User: Which surface does this minibinder cover on the PLAT domain of human hydroperoxide isomerase ALOXE3?

Target: AVYRLCVTTGPYLRAGTLDNISVTLVGTCGESPKQRLDRMGRDFAPGSVQKYKVRCTAELGELLLLRVHKERYAFFRKDSWYCSRICVTEPDGSVSHFPCYQWIEGYCTVELRPGTAR

Starting binder: QEIIEVYNKNAKVIKLEYIKDGFYHIEFEYEGKKYKGDLAVESDKKAYALTEENIVFEFYIKQ

Structure prediction before any mutation:
Amino acid sequence: AVYRLCVTTGPYLRAGTLDNISVTLVGTCGESPKQRLDRMGRDFAPGSVQKYKVRCTAELGELLLLRVHKERYAFFRKDSWYCSRICVTEPDGSVSHFPCYQWIEGYCTVELRPGTAR
Amino acid sequence: QEIIEVYNKNAKVIKLEYIKDGFYHIEFEYEGKKYKGDLAVESDKKAYALTEENIVFEFYIKQ
Repeated sequence: AVYRLCVTTGPYLRAGTLDNISVTLVGTCGESPKQRLDRMGRDFAPGSVQKYKVRCTAELGELLLLRVHKERYAFFRKDSWYCSRICVTEPDGSVSHFPCYQWIEGYCTVELRPGTAR
Repeated sequence: QEIIEVYNKNAKVIKLEYIKDGFYHIEFEYEGKKYKGDLAVESDKKAYALTEENIVFEFYIKQ
């Protein structure tokens, strides 16, 4: 099963990150692998919208939370990332929204709850 | 101090107070219910308010 992520970084001063960003999708039927989001080029630049795929051996059911891992990358100093939101397109085409709207500081793991958009 | 005006056709904005750097405190009524939260400007045209209910409301910035 393929889950498609659309990750939006805020356009604010120093909102982007050079750290390793990974995600884990947690559903009623299981968890995805911890998937590193591709860091080629300017992944997570301020104001960017980036798209990624998370491949699972089986569907995860109803998504309960999205875990975001921000970890050290090479020799770069840790930084801060303003993630606006992550939207997930499920294999059936339905879209789950995970608002973030916060600074994710240094190295940490945050868990995003499903939300609604209006 | 940045002064903006925002619009959503189903919302009545009650309060919009500048905080900093594209962020505002917003209070509004949507479909008869009052909400409050932080509004984040993402472009010249769009801003998004996240409420305590984890609902995101899209607003357009008036020019």

Advisor: It covers several strands and neighboring loops. Its fifth strand pairs with the backbone of target Thr116 and Arg118, while its side chains meet target Tyr12, Tyr82, Arg85, Pro99 and Tyr101. All structures and binding outcomes here are computational estimates, not measurements.

User: What does changing binder Ala40 to Val do?

Advisor: Ala40, on strand three, only grazes target Tyr12 and Tyr82. The variant is predicted to bind far worse than the start. No reliable pose emerges, perhaps because a branched side chain lacks room here.

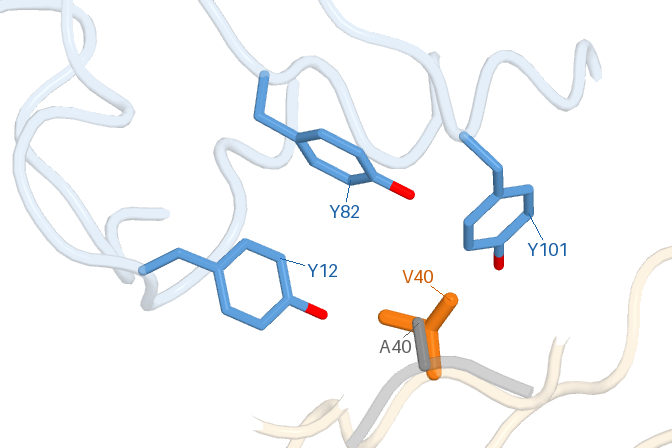
Ala40 to Val near target Tyr12, Tyr82 and Tyr101, with the old side chain gray, the new one orange and target residues blue. Only one of the repeated predictions is pictured each time, with dashes for its possible hydrogen bonds; the text follows the consensus of the predictions, so the two can differ.

User: And binder Val56 to Thr?

Advisor: Val56, on strand five, rests against target Pro99 and Tyr101 and shares backbone hydrogen bonds with Thr116 and Arg118. This variant outperforms the start in silico, becoming the running best. Similarly shaped threonine keeps all but the Pro99 contact, which leaves the gain unexplained.

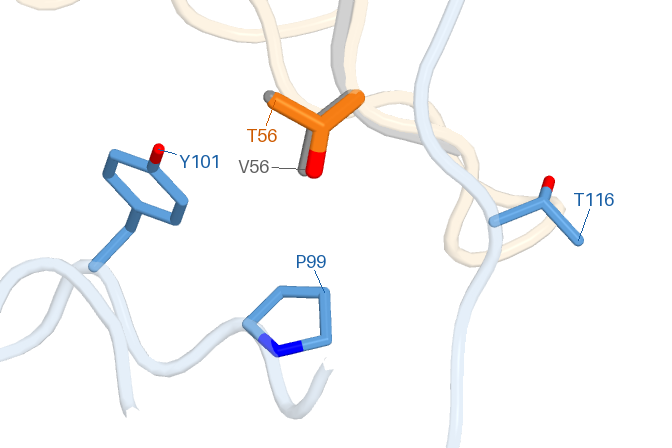
Val56 to Thr beside target Pro99, Tyr101 and Thr116.

User: What about adding Leu50 to Lys?

Advisor: Binder Leu50, on strand four, lies against target Pro99 and Tyr101. Predicted affinity is higher, so Lys50 joins Thr56 in the running best. Lysine hydrogen-bonds to the backbone of target Cys100, which leucine's side chain cannot do. That may help, though other contacts shift too: binder Phe23 gains target Trp103, while binder Glu42 loses target Ser84.

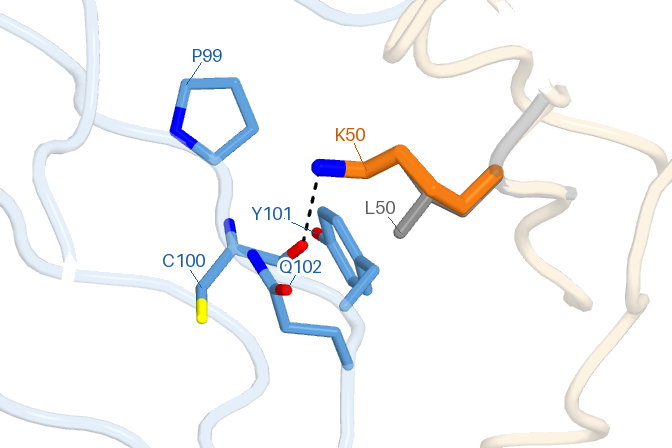
Leu50 to Lys near target Pro99, Cys100 and Tyr101, with the old binder overlaid on the new pose.

User: With Lys50 present, what does reverting Thr56 to Val do?

Advisor: Binder Thr56 now touches target Pro99, Tyr101 and Ala117 and pairs with the Arg118 backbone. Predicted affinity is essentially unchanged, so Thr56 stays. Valine gives up target Ala117 but restores pairing with Thr116, possibly an even trade.

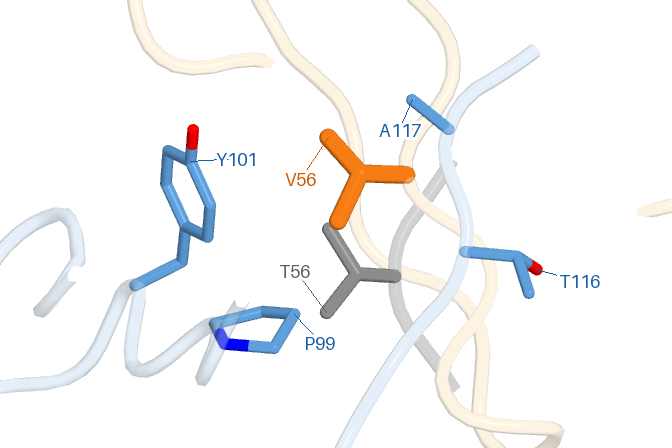
Thr56 to Val among target Pro99, Tyr101, Thr116 and Ala117.

User: How does Phe23 to Leu fare?

Advisor: Binder Phe23, on strand two, nestles against target Tyr12, Tyr82 and Trp103. The variant greatly underperforms the running best in silico. It has no dependable placement, suggesting that this aromatic cluster needs a broad, flat ring.

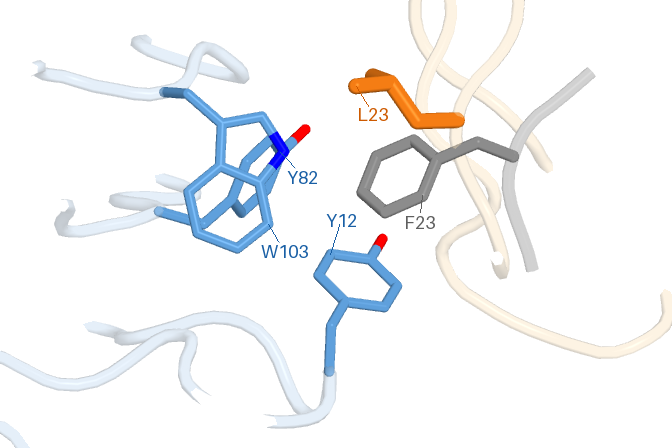
Phe23 to Leu beside target Tyr12, Tyr82 and Trp103.

User: And Phe23 to Tyr?

Advisor: Binder Phe23 starts with the same three aromatic partners. Predicted affinity is far lower, so phenylalanine stays. Tyrosine hydrogen-bonds to target Trp103 but loses the packing. A ring alone seems insufficient, and the hydroxyl may displace it.

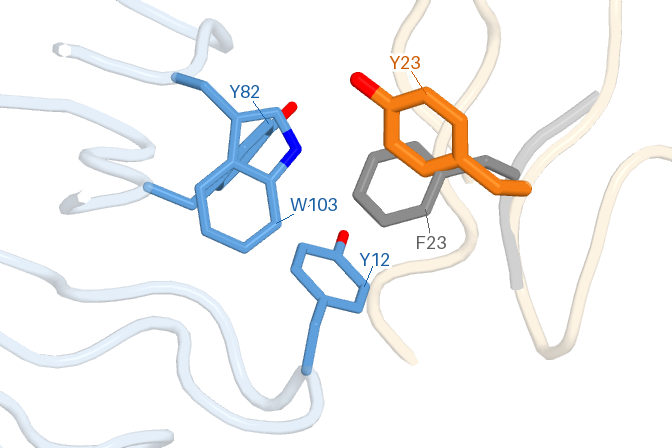
Phe23 to Tyr beside target Tyr12, Tyr82 and Trp103.

User: What if Phe23 to Tyr comes with Thr56 to Asp?

Advisor: Binder Phe23 contacts the aromatic cluster, while Thr56 lies against target Pro99, Tyr101 and Ala117. The pair is predicted to bind much worse and yields no convincing pose. Burying aspartate's charge could be costly, but the tyrosine change alone already caused a large drop.

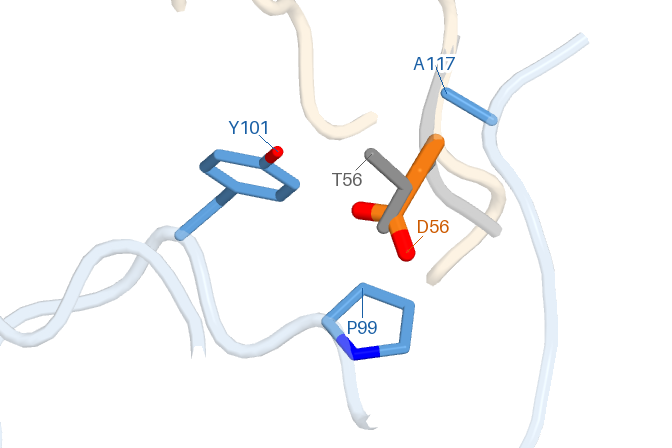
Thr56 to Asp near target Pro99, Tyr101 and Ala117.

User: What happens with Glu42 to Gln?

Advisor: Glu42, in a binder loop, forms a salt bridge with target Arg85. Predicted affinity is much lower than for the running best. Glutamine hydrogen-bonds to target Ser84 instead. Since it is similar in size but neutral, the lost charge pairing probably matters.

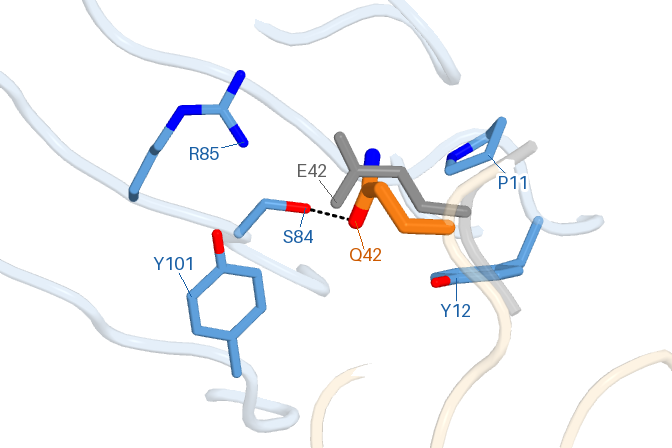
Glu42 to Gln near target Tyr12, Ser84 and Arg85.

User: And Asn8 to Tyr?

Advisor: Asn8, also in a binder loop, hydrogen-bonds to the backbone of target Arg118. In silico, this variant underperforms by a wide margin. Tyrosine keeps that bond and leans on Arg118, but binder Tyr30 loses that arginine, and binder Phe23 loses target Tyr12 and Trp103. The added bulk may shift the whole binder.

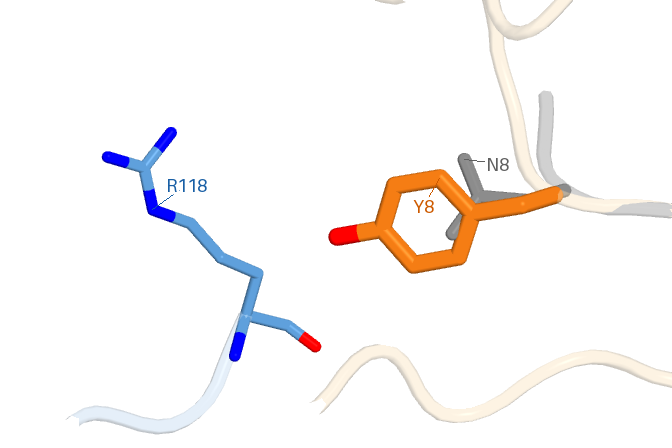
Asn8 to Tyr beside target Arg118, with the old binder overlaid on the new pose.

User: How about Phe23 to Leu with Val41 to Ile?

Advisor: Binder Phe23 meets the aromatic cluster, and Val41, on strand three, bonds through its backbone to target Tyr12. This variant is predicted to bind far worse. Its pose is uncertain, as with leucine alone, so losing the ring could be explanation enough.

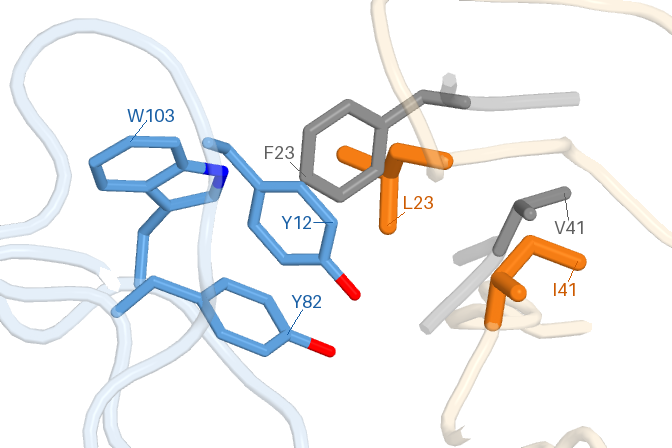
Phe23 to Leu and Val41 to Ile near target Tyr12, Tyr82 and Trp103.

User: What does Phe57 to Gln do?

Advisor: Binder Phe57, on strand five, lies against target Arg118. Predicted affinity falls sharply, and no trustworthy pose remains. The ring may support both the arginine and the binder's pairing strand in a way flexible, polar glutamine cannot.

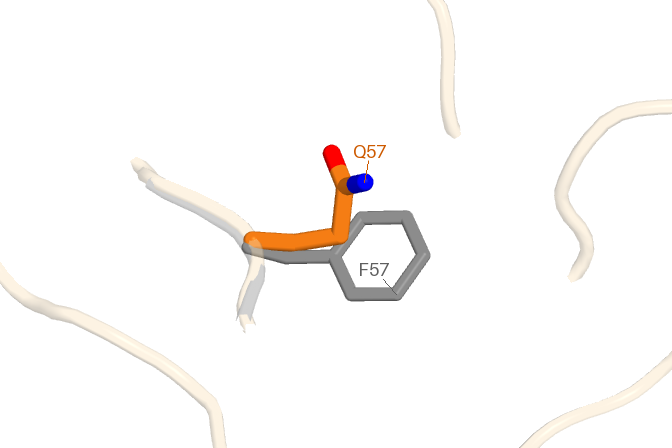
Phe57 to Gln, with the old binder overlaid on the new pose and no target residue near enough to draw.

User: And Glu42 to Tyr together with Tyr48 to Met?

Advisor: Binder Glu42 pairs with target Arg85, while binder Tyr48, on strand four, touches target Tyr101 and Ala117. The combination heavily underperforms in silico and cannot be placed reliably. It removes both a charge and a packing ring, so neither change can be blamed alone.

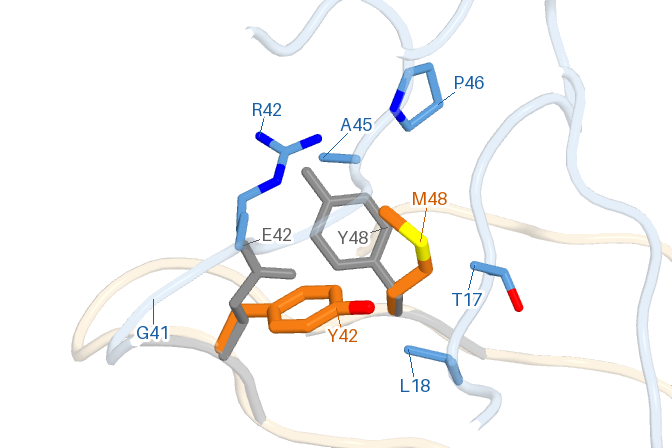
Glu42 to Tyr and Tyr48 to Met near target Thr17, Leu18 and Arg42, with the old binder overlaid on the new pose.

User: What about Val41 to Ile alone?

Advisor: Binder Val41 offers its backbone hydrogen bond to target Tyr12. The variant is predicted to bind worse, leaving the running best with just Lys50 and Thr56 as changes. The bond survives, but binder Thr56 loses target Pro99, so the larger side chain may disturb the fit indirectly.

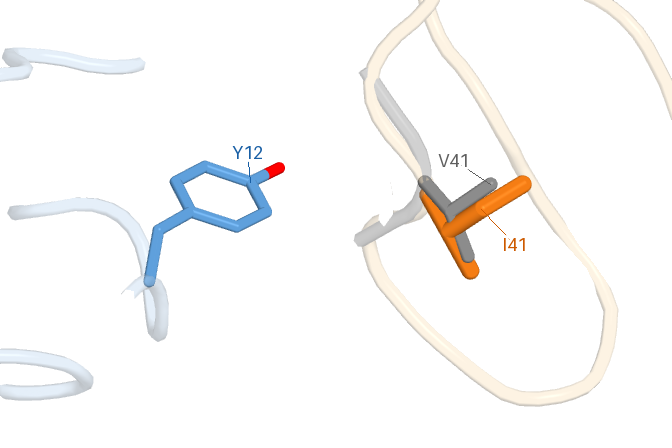
Val41 to Ile beside target Tyr12.

User: How about Val13 to Pro with Thr56 to Val?

Advisor: Binder Val13, on strand one, has no consistent target contact, while Thr56 meets target Pro99, Tyr101, Ala117 and Arg118. Predicted affinity is higher, and both changes enter the running best. Val56 regains backbone pairing with target Thr116, and binder Tyr30 hydrogen-bonds to target Arg118. Binder Lys50 trades its bond to target Cys100 for contact with Pro99. Valine alone made little difference earlier, which points to Pro13. It makes no lasting contact either, so it may act through the binder's shape.

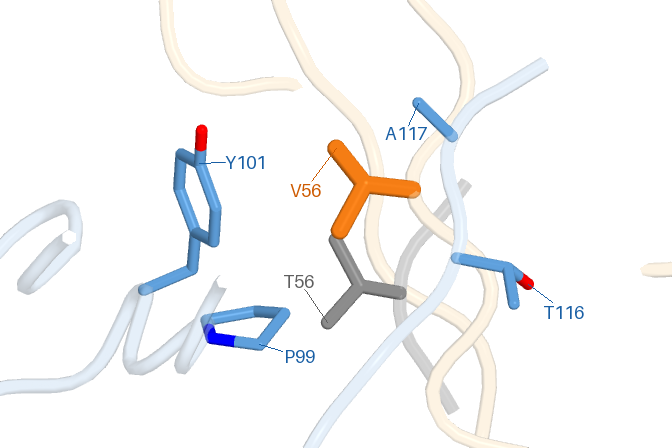
Thr56 to Val among target Pro99, Tyr101, Thr116 and Ala117.

User: With Pro13 present, what does Val56 to Thr do?

Advisor: Binder Val56 touches target Pro99 and Tyr101 and pairs with Thr116 and Arg118. The variant slightly underperforms in silico, so valine stays. Threonine adds target Ala117 but loses the Thr116 pairing. Having been better, level and now slightly worse, its value apparently depends on the surrounding sequence.

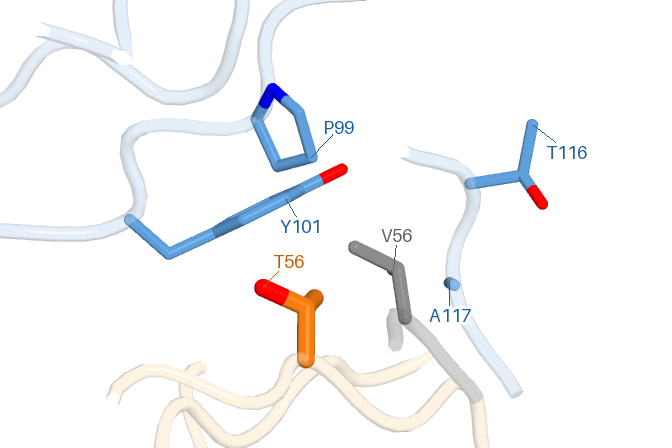
Val56 to Thr among target Pro99, Tyr101, Thr116 and Ala117.

User: And Phe23 to Leu with Val41 to Arg?

Advisor: Binder Phe23 now sits against target Tyr12 and Tyr82, and the backbone of binder Val41 bonds to that Tyr12. Predicted affinity is far lower, with no credible pose. Every variant carrying Leu23 behaves this way, so arginine's own effect is unknown.

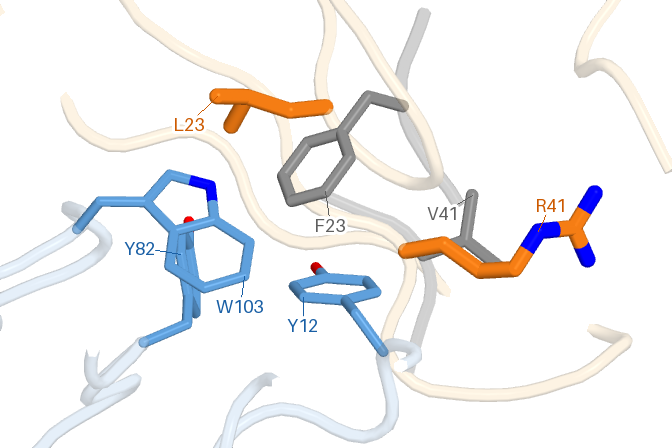
Phe23 to Leu and Val41 to Arg near target Tyr12, Tyr82 and Trp103.

User: Which design is best overall?

Advisor: The one carrying Val13 to Pro and Leu50 to Lys, with Val56 restored. It is predicted to bind far better than the start, through a confidently modelled interface.

Final binder: QEIIEVYNKNAKPIKLEYIKDGFYHIEFEYEGKKYKGDLAVESDKKAYAKTEENIVFEFYIKQ

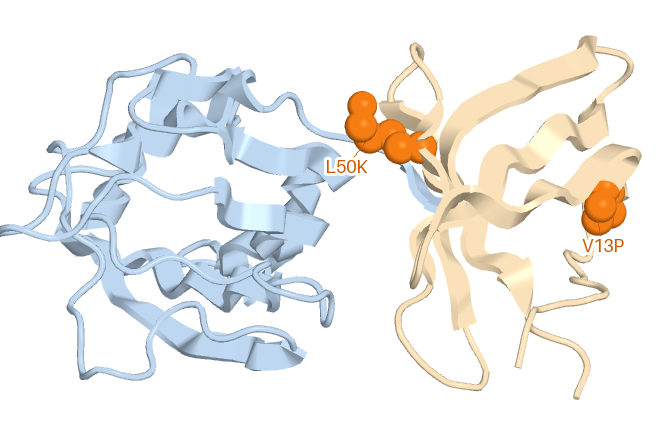
The whole final complex, with the target pale blue, the binder pale orange and the changed side chains, Pro13 and Lys50, as orange spheres.

User: What does this target want from a binder?

Advisor: The predictions favor a strand whose backbone, at binder Asn54, Val56 and Glu58, pairs with target Thr116 and Arg118, while binder Tyr30 and Phe57 lay rings against that arginine. They favor phenylalanine at binder position 23 against target Tyr12 and Tyr82, and a negative charge at 42 facing target Arg85. Around target Pro99 and Tyr101, the best design keeps binder Tyr48, with lysine preferred at 50 and compact valine or threonine at 56. Binder Pro13 seems to help indirectly.

They argue against extra bulk at binder positions 8, 40 and 41, leucine or tyrosine at 23, neutralizing Glu42, and trading the Phe57 ring for glutamine. A new hydrogen bond does not appear to repay lost aromatic packing or a lost salt bridge.